# An antibody Fv against ribosomal protein bS18

The target was bS18, a protein of the small subunit of the bacterial ribosome. Its site consisted mostly of loop residues, with adjoining stretches of helix.

Target sequence: MEIKKTAKKACRFCEEKKDPSYKNYEELRQFMTERGKIIGRRQTGVCAKHQRMLSREIKRARQLALLPYLVA

Starting Fv: VH: QVQLVQSGAEVKKPGASVKVSCKAFGYTFTDSHIHWVRQAPGQGLEWVGWILIIVDLTNYAQKFQGRVTMTRDTSISTAYMELSRLRSDDTAVYYCARRSKAGGSNPILDYWGQGTMVTVSS VL: DIQMTQSPSSVSASVGDRVTIACRASQSIYNYLNWYQQRPGKAPQLLIYAASSLQSGVPSRFSGSGSGTDFTLTINSLQPEDFATYYCQQGFSQRVTFGGGTKLEIK

Predicted complex (target, then binder):
């Protein structure tokens, strides 16, 4: 019986040595579903530290009307 | 009550630059984006870009990348659009428009300036 | 970028008629579509936002409908002041695009 393996994903922000920023809202959009929900770190491989920053920066971008809240 | 007042018409030669101003009245200038939209004679509306006033962040249409610069001066509630290396096909009326707060992430342009005619001719 | 296609490019109608203008997006924009009216020699004015919401001060004879990719603007009981060009605009993307416009001529 072949054992299914989940590919290990590295945190993009750690590898690129940068932090999430609302000014790069197009990049942040990649961490949101099509309907605008923030994607969890399990699916993206973002580390806990950067996930907290990502959530904060996405919420800031929403307040500045750069990223959507949930799309109905 | 909300009003956007633009600078006057400009006549320019090819290769020159033009800077159009847009002064905002009747609302808190730093609360919104200002969009720039142009319209060549007899043609439709073409989006040029926007500037988010509070943080001086911009987004330009691809065809204007490298030729357009949008700025603002919050002390006088005024936005600017500068277009360089002008060509005859840049002849158009240039409008500024305010983005409504009501749209969330939907860019709704609820108030428009009167337009500034920019003519580029030899 | 999201392409917006309007049809027809022009329409001629009489006072009192019902006129329908269509707008199609190249991908789903949900209900994030706005409509503008531009009278000759004037700046555009917002008519409808979010596909079907009337802007304050817009007469009730104007209505909008649709979602996804296909949208319509309807003018019931056409009035002489409705002679203008109408534009749709997608608001789903921060990179705004407009339809090509529909010129409405009054017979």
């Amino acid at each position: 019986m072949e054992i299914k393996k989940t590919a290990k994903k590295a945190c993009r922000f750690c590898e690129e040595k940068k932090d999430p920023s609302y000014k790069n809202y197009e990049e942040l959009r990649q961490f949101m579903t099509e309907r605008g929900k923030i994607i969890g770190r399990r699916q993206t491989g973002v580390c806990a530290k950067h996930q907290r920053m990502l959530s904060r920066e996405i919420k800031r971008a929403r307040q500045l009307a750069l990223l959507p809240y949930l799309v109905a | 009550q909300v009003q956007l007042v633009q600078s006057g018409a400009e006549v320019k030669k090819p290769g020159a630059s033009v800077k159009v101003s847009c002064k905002a009245f009747g609302y808190t200038f730093t609360d919104s984006h200002i969009h720039w939209v142009r319209q060549a004679p007899g043609q439709g509306l073409e989006w040029v870009g926007w500037i988010l006033i509070i943080v001086d962040l911009t987004n330009y249409a691809q065809k204007f990348q490298g030729r357009v610069t949008m700025t603002r001066d919050t002390s006088i509630s005024t936005a600017y659009m500068e277009l360089s290396r002008l060509r005859s096909d840049d002849t158009a009326v240039y409008y500024c428009a305010r983005r409504s707060k009501a749209g969330g992430s939907n860019p709704i342009l609820d108030y428009w300036g009167q337009g500034t005619m920019v003519t580029v001719s030899s | 970028d999201i392409q917006m296609t309007q049809s027809p490019s022009s329409v001629s109608a009489s006072v009192g008629d019902r006129v329908t203008i269509a707008c199609r997006a190249s991908q789903s924009i949900y209900n994030y579509l706005n409509w503008y009216q531009q009278r000759p020699g004037k700046a555009p004015q917002l008519l409808i936002y979010a596909a079907s919401s009337l802007q304050s001060g817009v007469p009730s004879r104007f209505s909008g409908s649709g979602s996804g990719t296909d949208f319509t603007l309807t003018i019931n009981s056409l009035q002489p002041e409705d002679f203008a060009t109408y534009y749709c605009q997608q608001g789903f993307s921060q990179r705004v695009t407009f339809g090509g416009g529909t010129k409405l001529e009054i017979k």

The site included Tyr22 to Glu26, Glu34, and much of the largely nonpolar segment from Gln63 to Ala72. Here, antibody residues carry the prefix VH or VL and are numbered sequentially along each chain, while unprefixed residues belong to the target. All structures and outcomes came from computation, not from experiment. Each mutant was built on and compared with the reference, meaning the best design up to that point.

## CDR-H2 and CDR-H3 along Leu64 to Pro68

The first mutant was VH Leu52Asp + VH Asn59Phe + VH Ser105Gly. In the starting Fv, the leucine lay against Leu64 and Leu66, the asparagine hydrogen-bonded to Tyr25, and the serine touched Pro68. This was a far poorer predicted binder, and it could not be placed reliably on the target. Putting a carboxylate against two leucines was a plausible cause, although the other edits may have contributed.

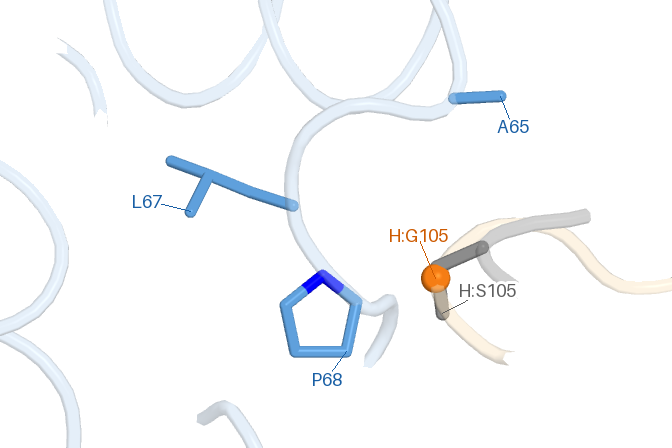
VH Ser105Gly is shown near Ala65, Leu67 and Pro68, with the old side chain gray, the new one orange and target residues blue. Dashes in these pictures mark polar contacts in a single prediction; the description keeps to bonds found in a majority of the models.

In VH Arg99Gln + VH Lys101Leu + VH Ser105Asn, the outgoing arginine had hydrogen-bonded to the Ala65 backbone, the lysine had lacked a steady partner, and the serine had touched Pro68. The mutant was a better predicted binder and became the reference. VH Gln99 only grazed Ala65 and VH Leu101 made no lasting contact, but VH Asn105 spread across Ala65, Leu67 and Pro68, while VL Tyr30 gained contact with Glu34. Broader coverage of the loop may have helped, as may shedding two positive charges near a basic target.

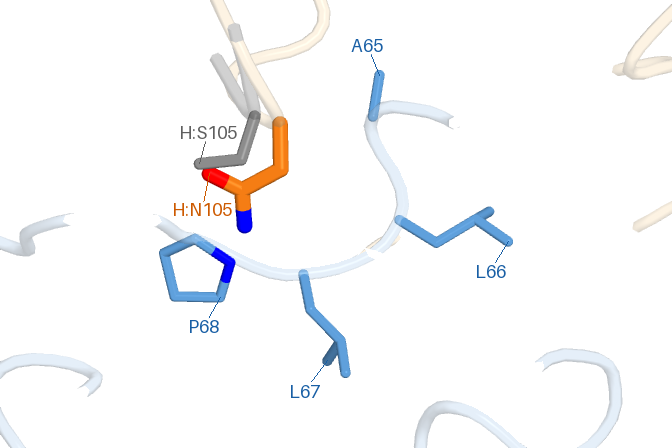
VH Ser105Asn is shown with Ala65, Leu66, Leu67 and Pro68.

VH His33Tyr + VH Asn105Arg replaced a histidine resting on Ala65 and the asparagine covering Ala65, Leu67 and Pro68. A poorer predicted binder resulted. VH Tyr33 kept the Ala65 contact and hydrogen-bonded to the backbone of Leu64 and Ala65, and VH Leu101 reached Leu64. However, VH Arg105 no longer touched Ala65, and VL Tyr30 lost its hydrogen bond and packing with Glu34. These losses may have outweighed the gains.

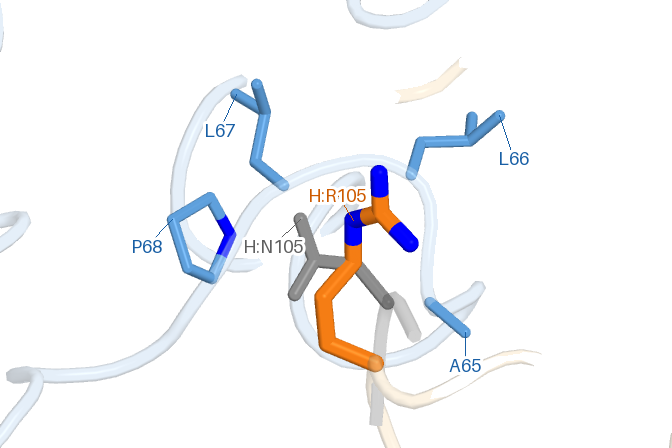
VH Asn105Arg appears beside target residues Ala65 to Pro68.

Next came VH Trp50Gln + VH Val55Leu + VH Asn105Ala. The tryptophan had lain against Tyr25 and Leu66, the valine against Tyr22, and the asparagine against Ala65, Leu67 and Pro68. The mutant was a much poorer predicted binder, with no dependable model of the complex. Removing the broad indole ring probably cost important nonpolar packing, though that edit was not tested alone.

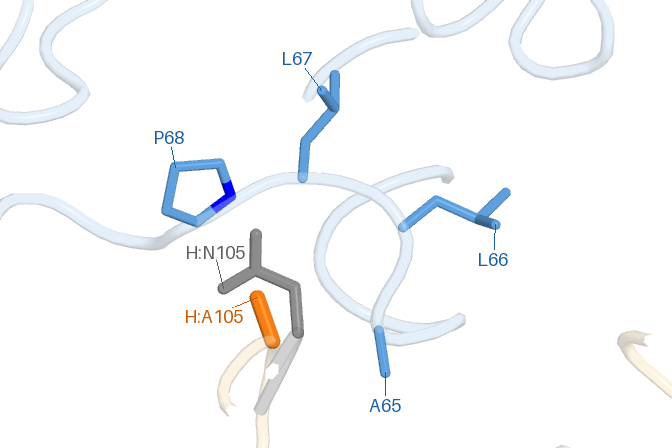
VH Asn105Ala is drawn with Ala65, Leu66, Leu67 and Pro68.

## CDR-H1 and its neighbours around Ala65

VH Asp31Asn + VH His33Phe changed an aspartate with no steady target contact and the histidine on Ala65. The pair gave a better predicted binder and was carried forward. VH Asn31 still had no regular partner, whereas VH Phe33 met both Ala65 and Leu66. A nonpolar ring plausibly suited these aliphatic side chains better than imidazole did, but the two edits were not separated.

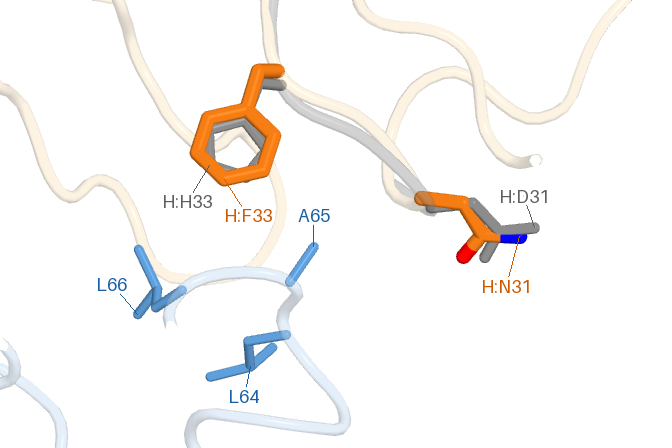
VH His33Phe and VH Asp31Asn are shown with Leu64, Ala65 and Leu66.

VH Phe33Tyr + VH Gly104Leu added a hydroxyl to that ring on Ala65 and Leu66, and enlarged a glycine that had brushed Ala65. It proved a far poorer predicted binder. VH Tyr33 exchanged its packing for hydrogen bonds to the Leu64 and Ala65 backbone, while VH Leu104 reached Tyr69 and VH Leu101 met Leu64. A hydroxyl must shed water to enter an interface, so the new bonds may not have repaid the lost packing.

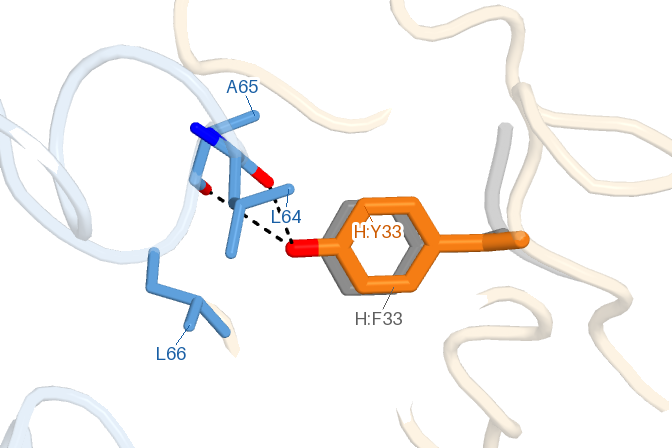
VH Phe33Tyr appears beside Leu64, Ala65 and Leu66.

Both residues replaced in VH Ile54Tyr + VH Gln99Leu had made only glancing contacts, the isoleucine with Leu64 and the glutamine with Ala65. The mutant was a far poorer predicted binder whose position on the target was uncertain. Such light contacts did not explain so large a loss.

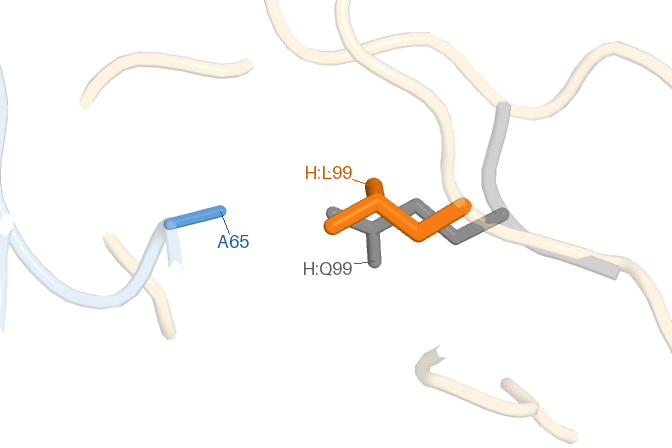
VH Gln99Leu is shown next to Ala65.

VH Phe33Tyr + VH Gln99Gly + VL Gln94Lys altered the ring on Ala65 and Leu66, the VH glutamine grazing Ala65, and a VL glutamine resting on Tyr25. The outcome was a much poorer predicted binder. VH Tyr33 again traded packing for backbone hydrogen bonds, VH Gly99 had no steady contact, and VL Tyr30 lost its packing against Glu34. VL Lys94 stayed on Tyr25 and bonded to the Ala65 backbone. Added hydrogen bonds again seemed an inadequate substitute for close fit.

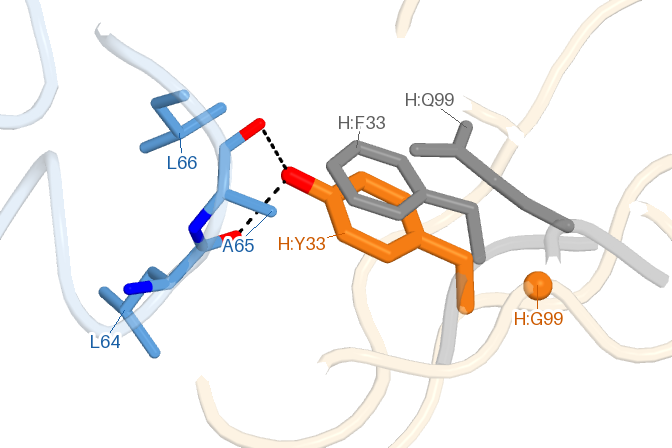
VH Phe33Tyr and VH Gln99Gly are drawn with Leu64, Ala65 and Leu66.

## CDR-H3 and the surrounding loops

VH Ser100Asp + VL Arg95Lys replaced a serine without a steady target partner and an arginine that skimmed Glu26. This better predicted binder became the new reference. VH Asp100 likewise had no steady partner, and VL Lys95 still only skimmed Glu26, so the contacts left the gain unexplained.

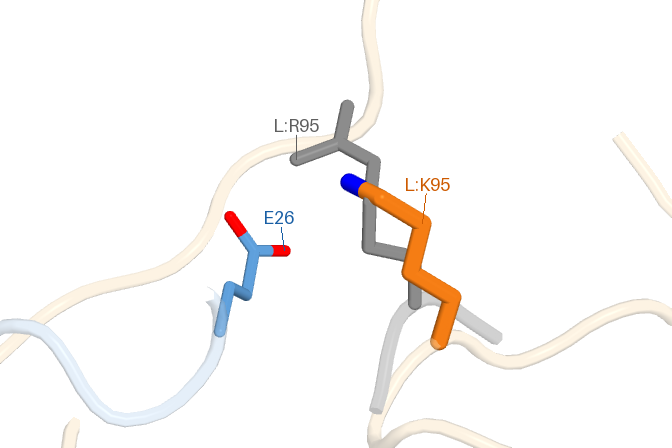
VL Arg95Lys is shown beside Glu26.

VH Asn105Ser + VL Lys95Arg restored two starting residues, removing the asparagine on Ala65, Leu67 and Pro68 and the lysine near Glu26. It was a poorer predicted binder. VH Ser105 touched only Leu67, while VL Arg95 brushed Glu26 as the lysine had. Reduced coverage of the loop was the visible difference and a possible cause.

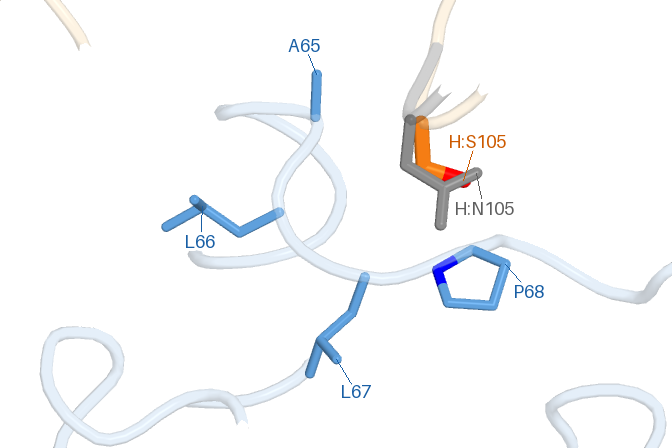
VH Asn105Ser appears with target residues Ala65 to Pro68.

VH Asn105Leu + VL Tyr30Asn changed the same asparagine together with a tyrosine that hydrogen-bonded to Glu34 and lay against Glu34, Val71 and Ala72. The combination made a poorer predicted binder. VH Leu105 touched every residue from Ala65 to Pro68, but VL Asn30 held no steady contact. The shorter VL side chain probably could not span the gap, and its loss obscured any merit of the leucine.

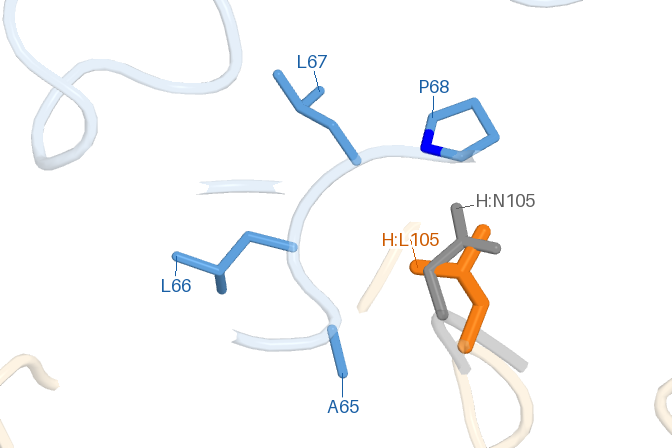
VH Asn105Leu is drawn with Ala65, Leu66, Leu67 and Pro68.

VH Gln99Asn + VL Lys95Thr shortened two side chains that had just reached Ala65 and Glu26, respectively. The mutant was a poorer predicted binder. Neither replacement kept a steady contact, suggesting that even marginal reach, or a positive charge near Glu26, had some value.

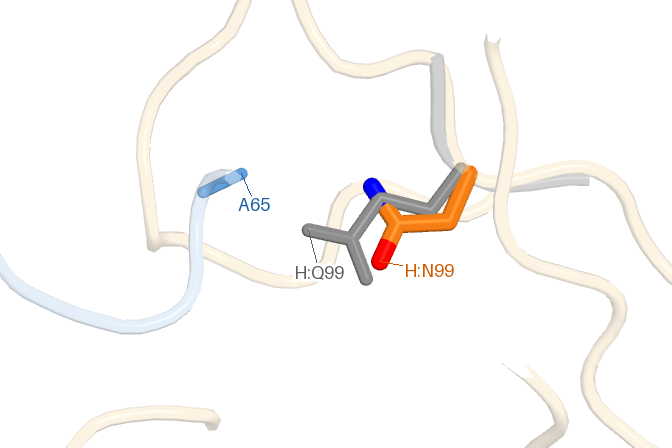
VH Gln99Asn is shown next to Ala65.

In VH Leu57Arg + VH Gly104Phe, the original leucine had nestled against Lys23, Tyr25 and Leu66, and the glycine had grazed Ala65. A far poorer predicted binder emerged, without a trustworthy bound arrangement. The arginine would have brought positive charge onto a nonpolar patch beside Lys23. The phenylalanine may also have crowded or stiffened CDR-H3, in keeping with the earlier mutant carrying VH Leu104.

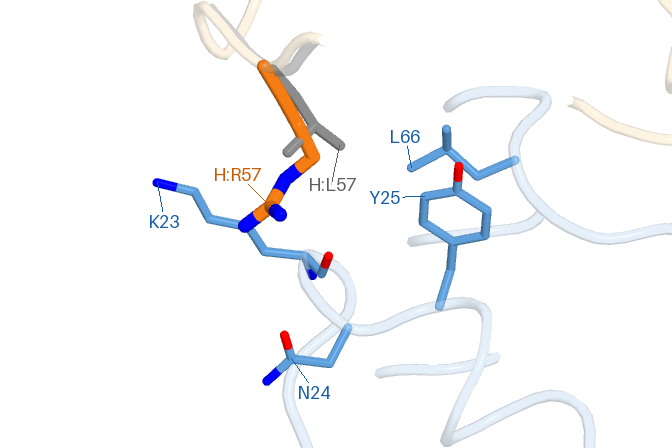
VH Leu57Arg is overlaid on the reference pose beside Lys23, Asn24, Tyr25 and Leu66.

## CDR-L1 at Glu34 and the target's C terminus

VL Tyr30Phe + VL Tyr32Arg edited two tyrosines. The first had bonded to Glu34 and covered Glu34, Val71 and Ala72, while the second had lightly touched Pro68 and Val71. This was a much poorer predicted binder. VL Phe30 retained only the packing against Glu34, and VL Arg32 brushed Val71. Loss of the hydrogen-bonding hydroxyl and addition of a positive charge facing a basic protein could both have mattered.

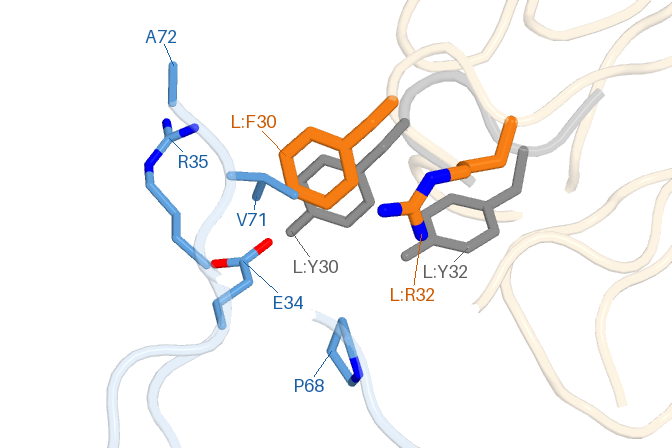
VL Tyr30Phe and VL Tyr32Arg are shown with Glu34, Arg35, Pro68, Val71 and Ala72.

The same tyrosines, with the same contacts, were replaced in VL Tyr30Asp + VL Tyr32Phe. The result was a poorer predicted binder. Neither new residue engaged the target steadily. Aspartate lacked the reach of the ring and may also have been repelled by Glu34.

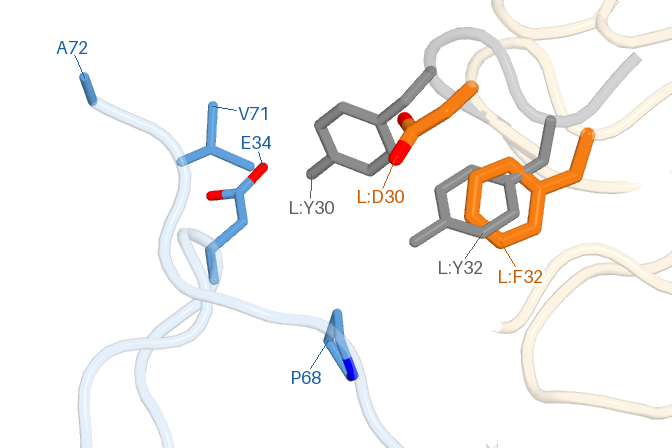
VL Tyr30Asp and VL Tyr32Phe appear with Glu34, Pro68, Val71 and Ala72.

## The VH loops around Leu64 and Leu66

VH Trp50Asp + VH Leu57Gln + VH Leu101Phe replaced the tryptophan on Tyr25 and Leu66, the leucine on Lys23, Tyr25 and Leu66, and a leucine that by now rested on Leu64. The mutant was a far poorer predicted binder, and no convincing complex was obtained. Two polar substitutions probably dismantled the hydrophobic cover over Tyr25 and Leu66.

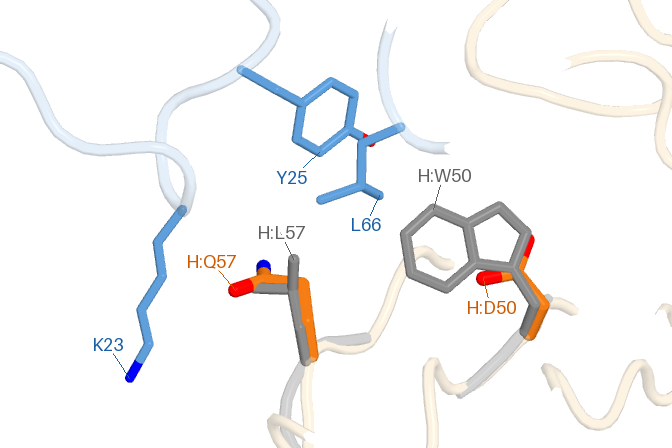
VH Leu57Gln and VH Trp50Asp are overlaid on the reference pose near Lys23, Tyr25 and Leu66.

VH Leu101Tyr + VL Tyr32Arg exchanged the leucine on Leu64 and the tyrosine skimming Pro68 and Val71. It yielded a much poorer predicted binder. VH Tyr101 only grazed Gln63, Leu64 and Ala65, and VL Arg32 just reached Pro68. The larger ring seemed to fit less snugly, although the VL edit had also appeared in an earlier large loss.

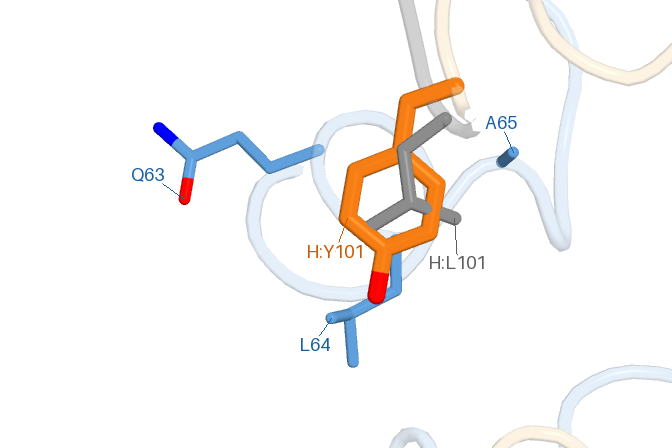
VH Leu101Tyr is drawn with Gln63, Leu64 and Ala65.

VH Val55Leu + VH Leu101Phe enlarged two nonpolar residues that sat on Tyr22 and Leu64, respectively. The mutant was a far poorer predicted binder. Both replacements kept their partners, yet VL Tyr30 lost its hydrogen bond and packing with Glu34. Extra bulk on the VH side may have shifted the target enough to disturb the VL side.

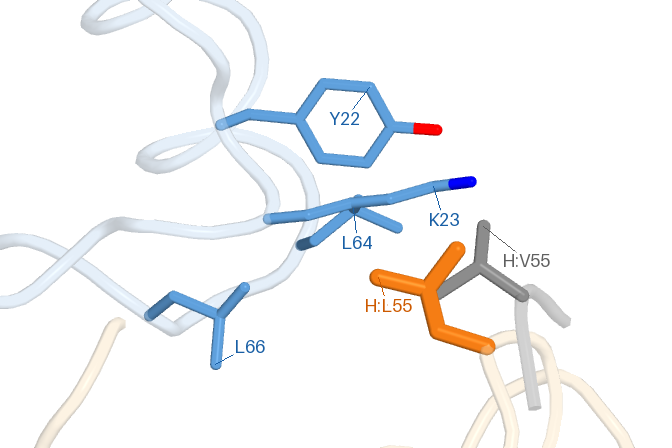
VH Val55Leu is shown with Tyr22, Lys23, Leu64 and Leu66.

## The interface as a whole

The best design carried VH Asp31Asn + VH His33Phe + VH Arg99Gln + VH Ser100Asp + VH Lys101Leu + VH Ser105Asn + VL Arg95Lys. It was a far better predicted binder than the starting Fv, and its interface was modelled with confidence.

Final Fv: VH: QVQLVQSGAEVKKPGASVKVSCKAFGYTFTNSFIHWVRQAPGQGLEWVGWILIIVDLTNYAQKFQGRVTMTRDTSISTAYMELSRLRSDDTAVYYCARQDLAGGNNPILDYWGQGTMVTVSS VL: DIQMTQSPSSVSASVGDRVTIACRASQSIYNYLNWYQQRPGKAPQLLIYAASSLQSGVPSRFSGSGSGTDFTLTINSLQPEDFATYYCQQGFSQKVTFGGGTKLEIK

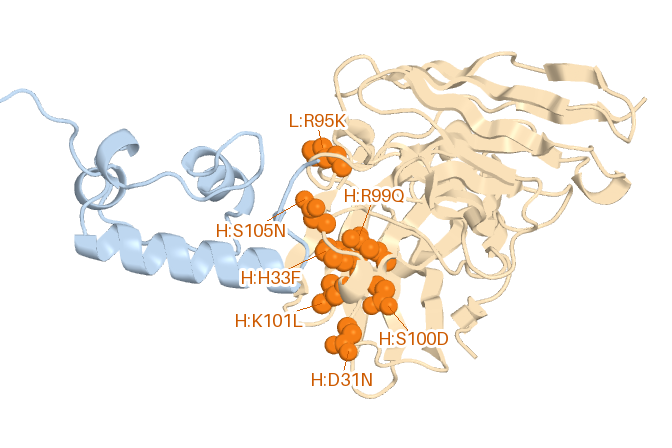
The whole final complex is shown with the target pale blue, the Fv pale orange and the side chains that differ from the start as orange spheres.

The predictions favored a closely fitted nonpolar surface centred on Tyr25 and Leu66. VH Trp50 and VH Leu57 covered both, VH Leu52 added to the packing against Leu66, and VH Phe33 joined Leu66 to Ala65. Around this core they favored modest aliphatic side chains, with VH Val55 on Tyr22 and VH Leu101 on Leu64. Neutral polar residues completed the interface: VH Asn105 lay across Ala65, Leu67 and Pro68, VL Gln94 rested on Tyr25, and VL Tyr30 supplied both a hydrogen bond to Glu34 and packing against Val71 and Ala72.

The predictions disfavored mutants that put charged or polar groups at VH positions 50, 52 or 57, added bulk at VH positions 55, 101 or 104, or replaced the tyrosines at VL positions 30 and 32. Every mutant with VH Tyr33 also fared worse, despite its backbone hydrogen bonds. Because edits always came in combination, these preferences remained inferences, but together they favored preserving nonpolar fit and the Glu34 contact over adding size or hydrogen bonds elsewhere.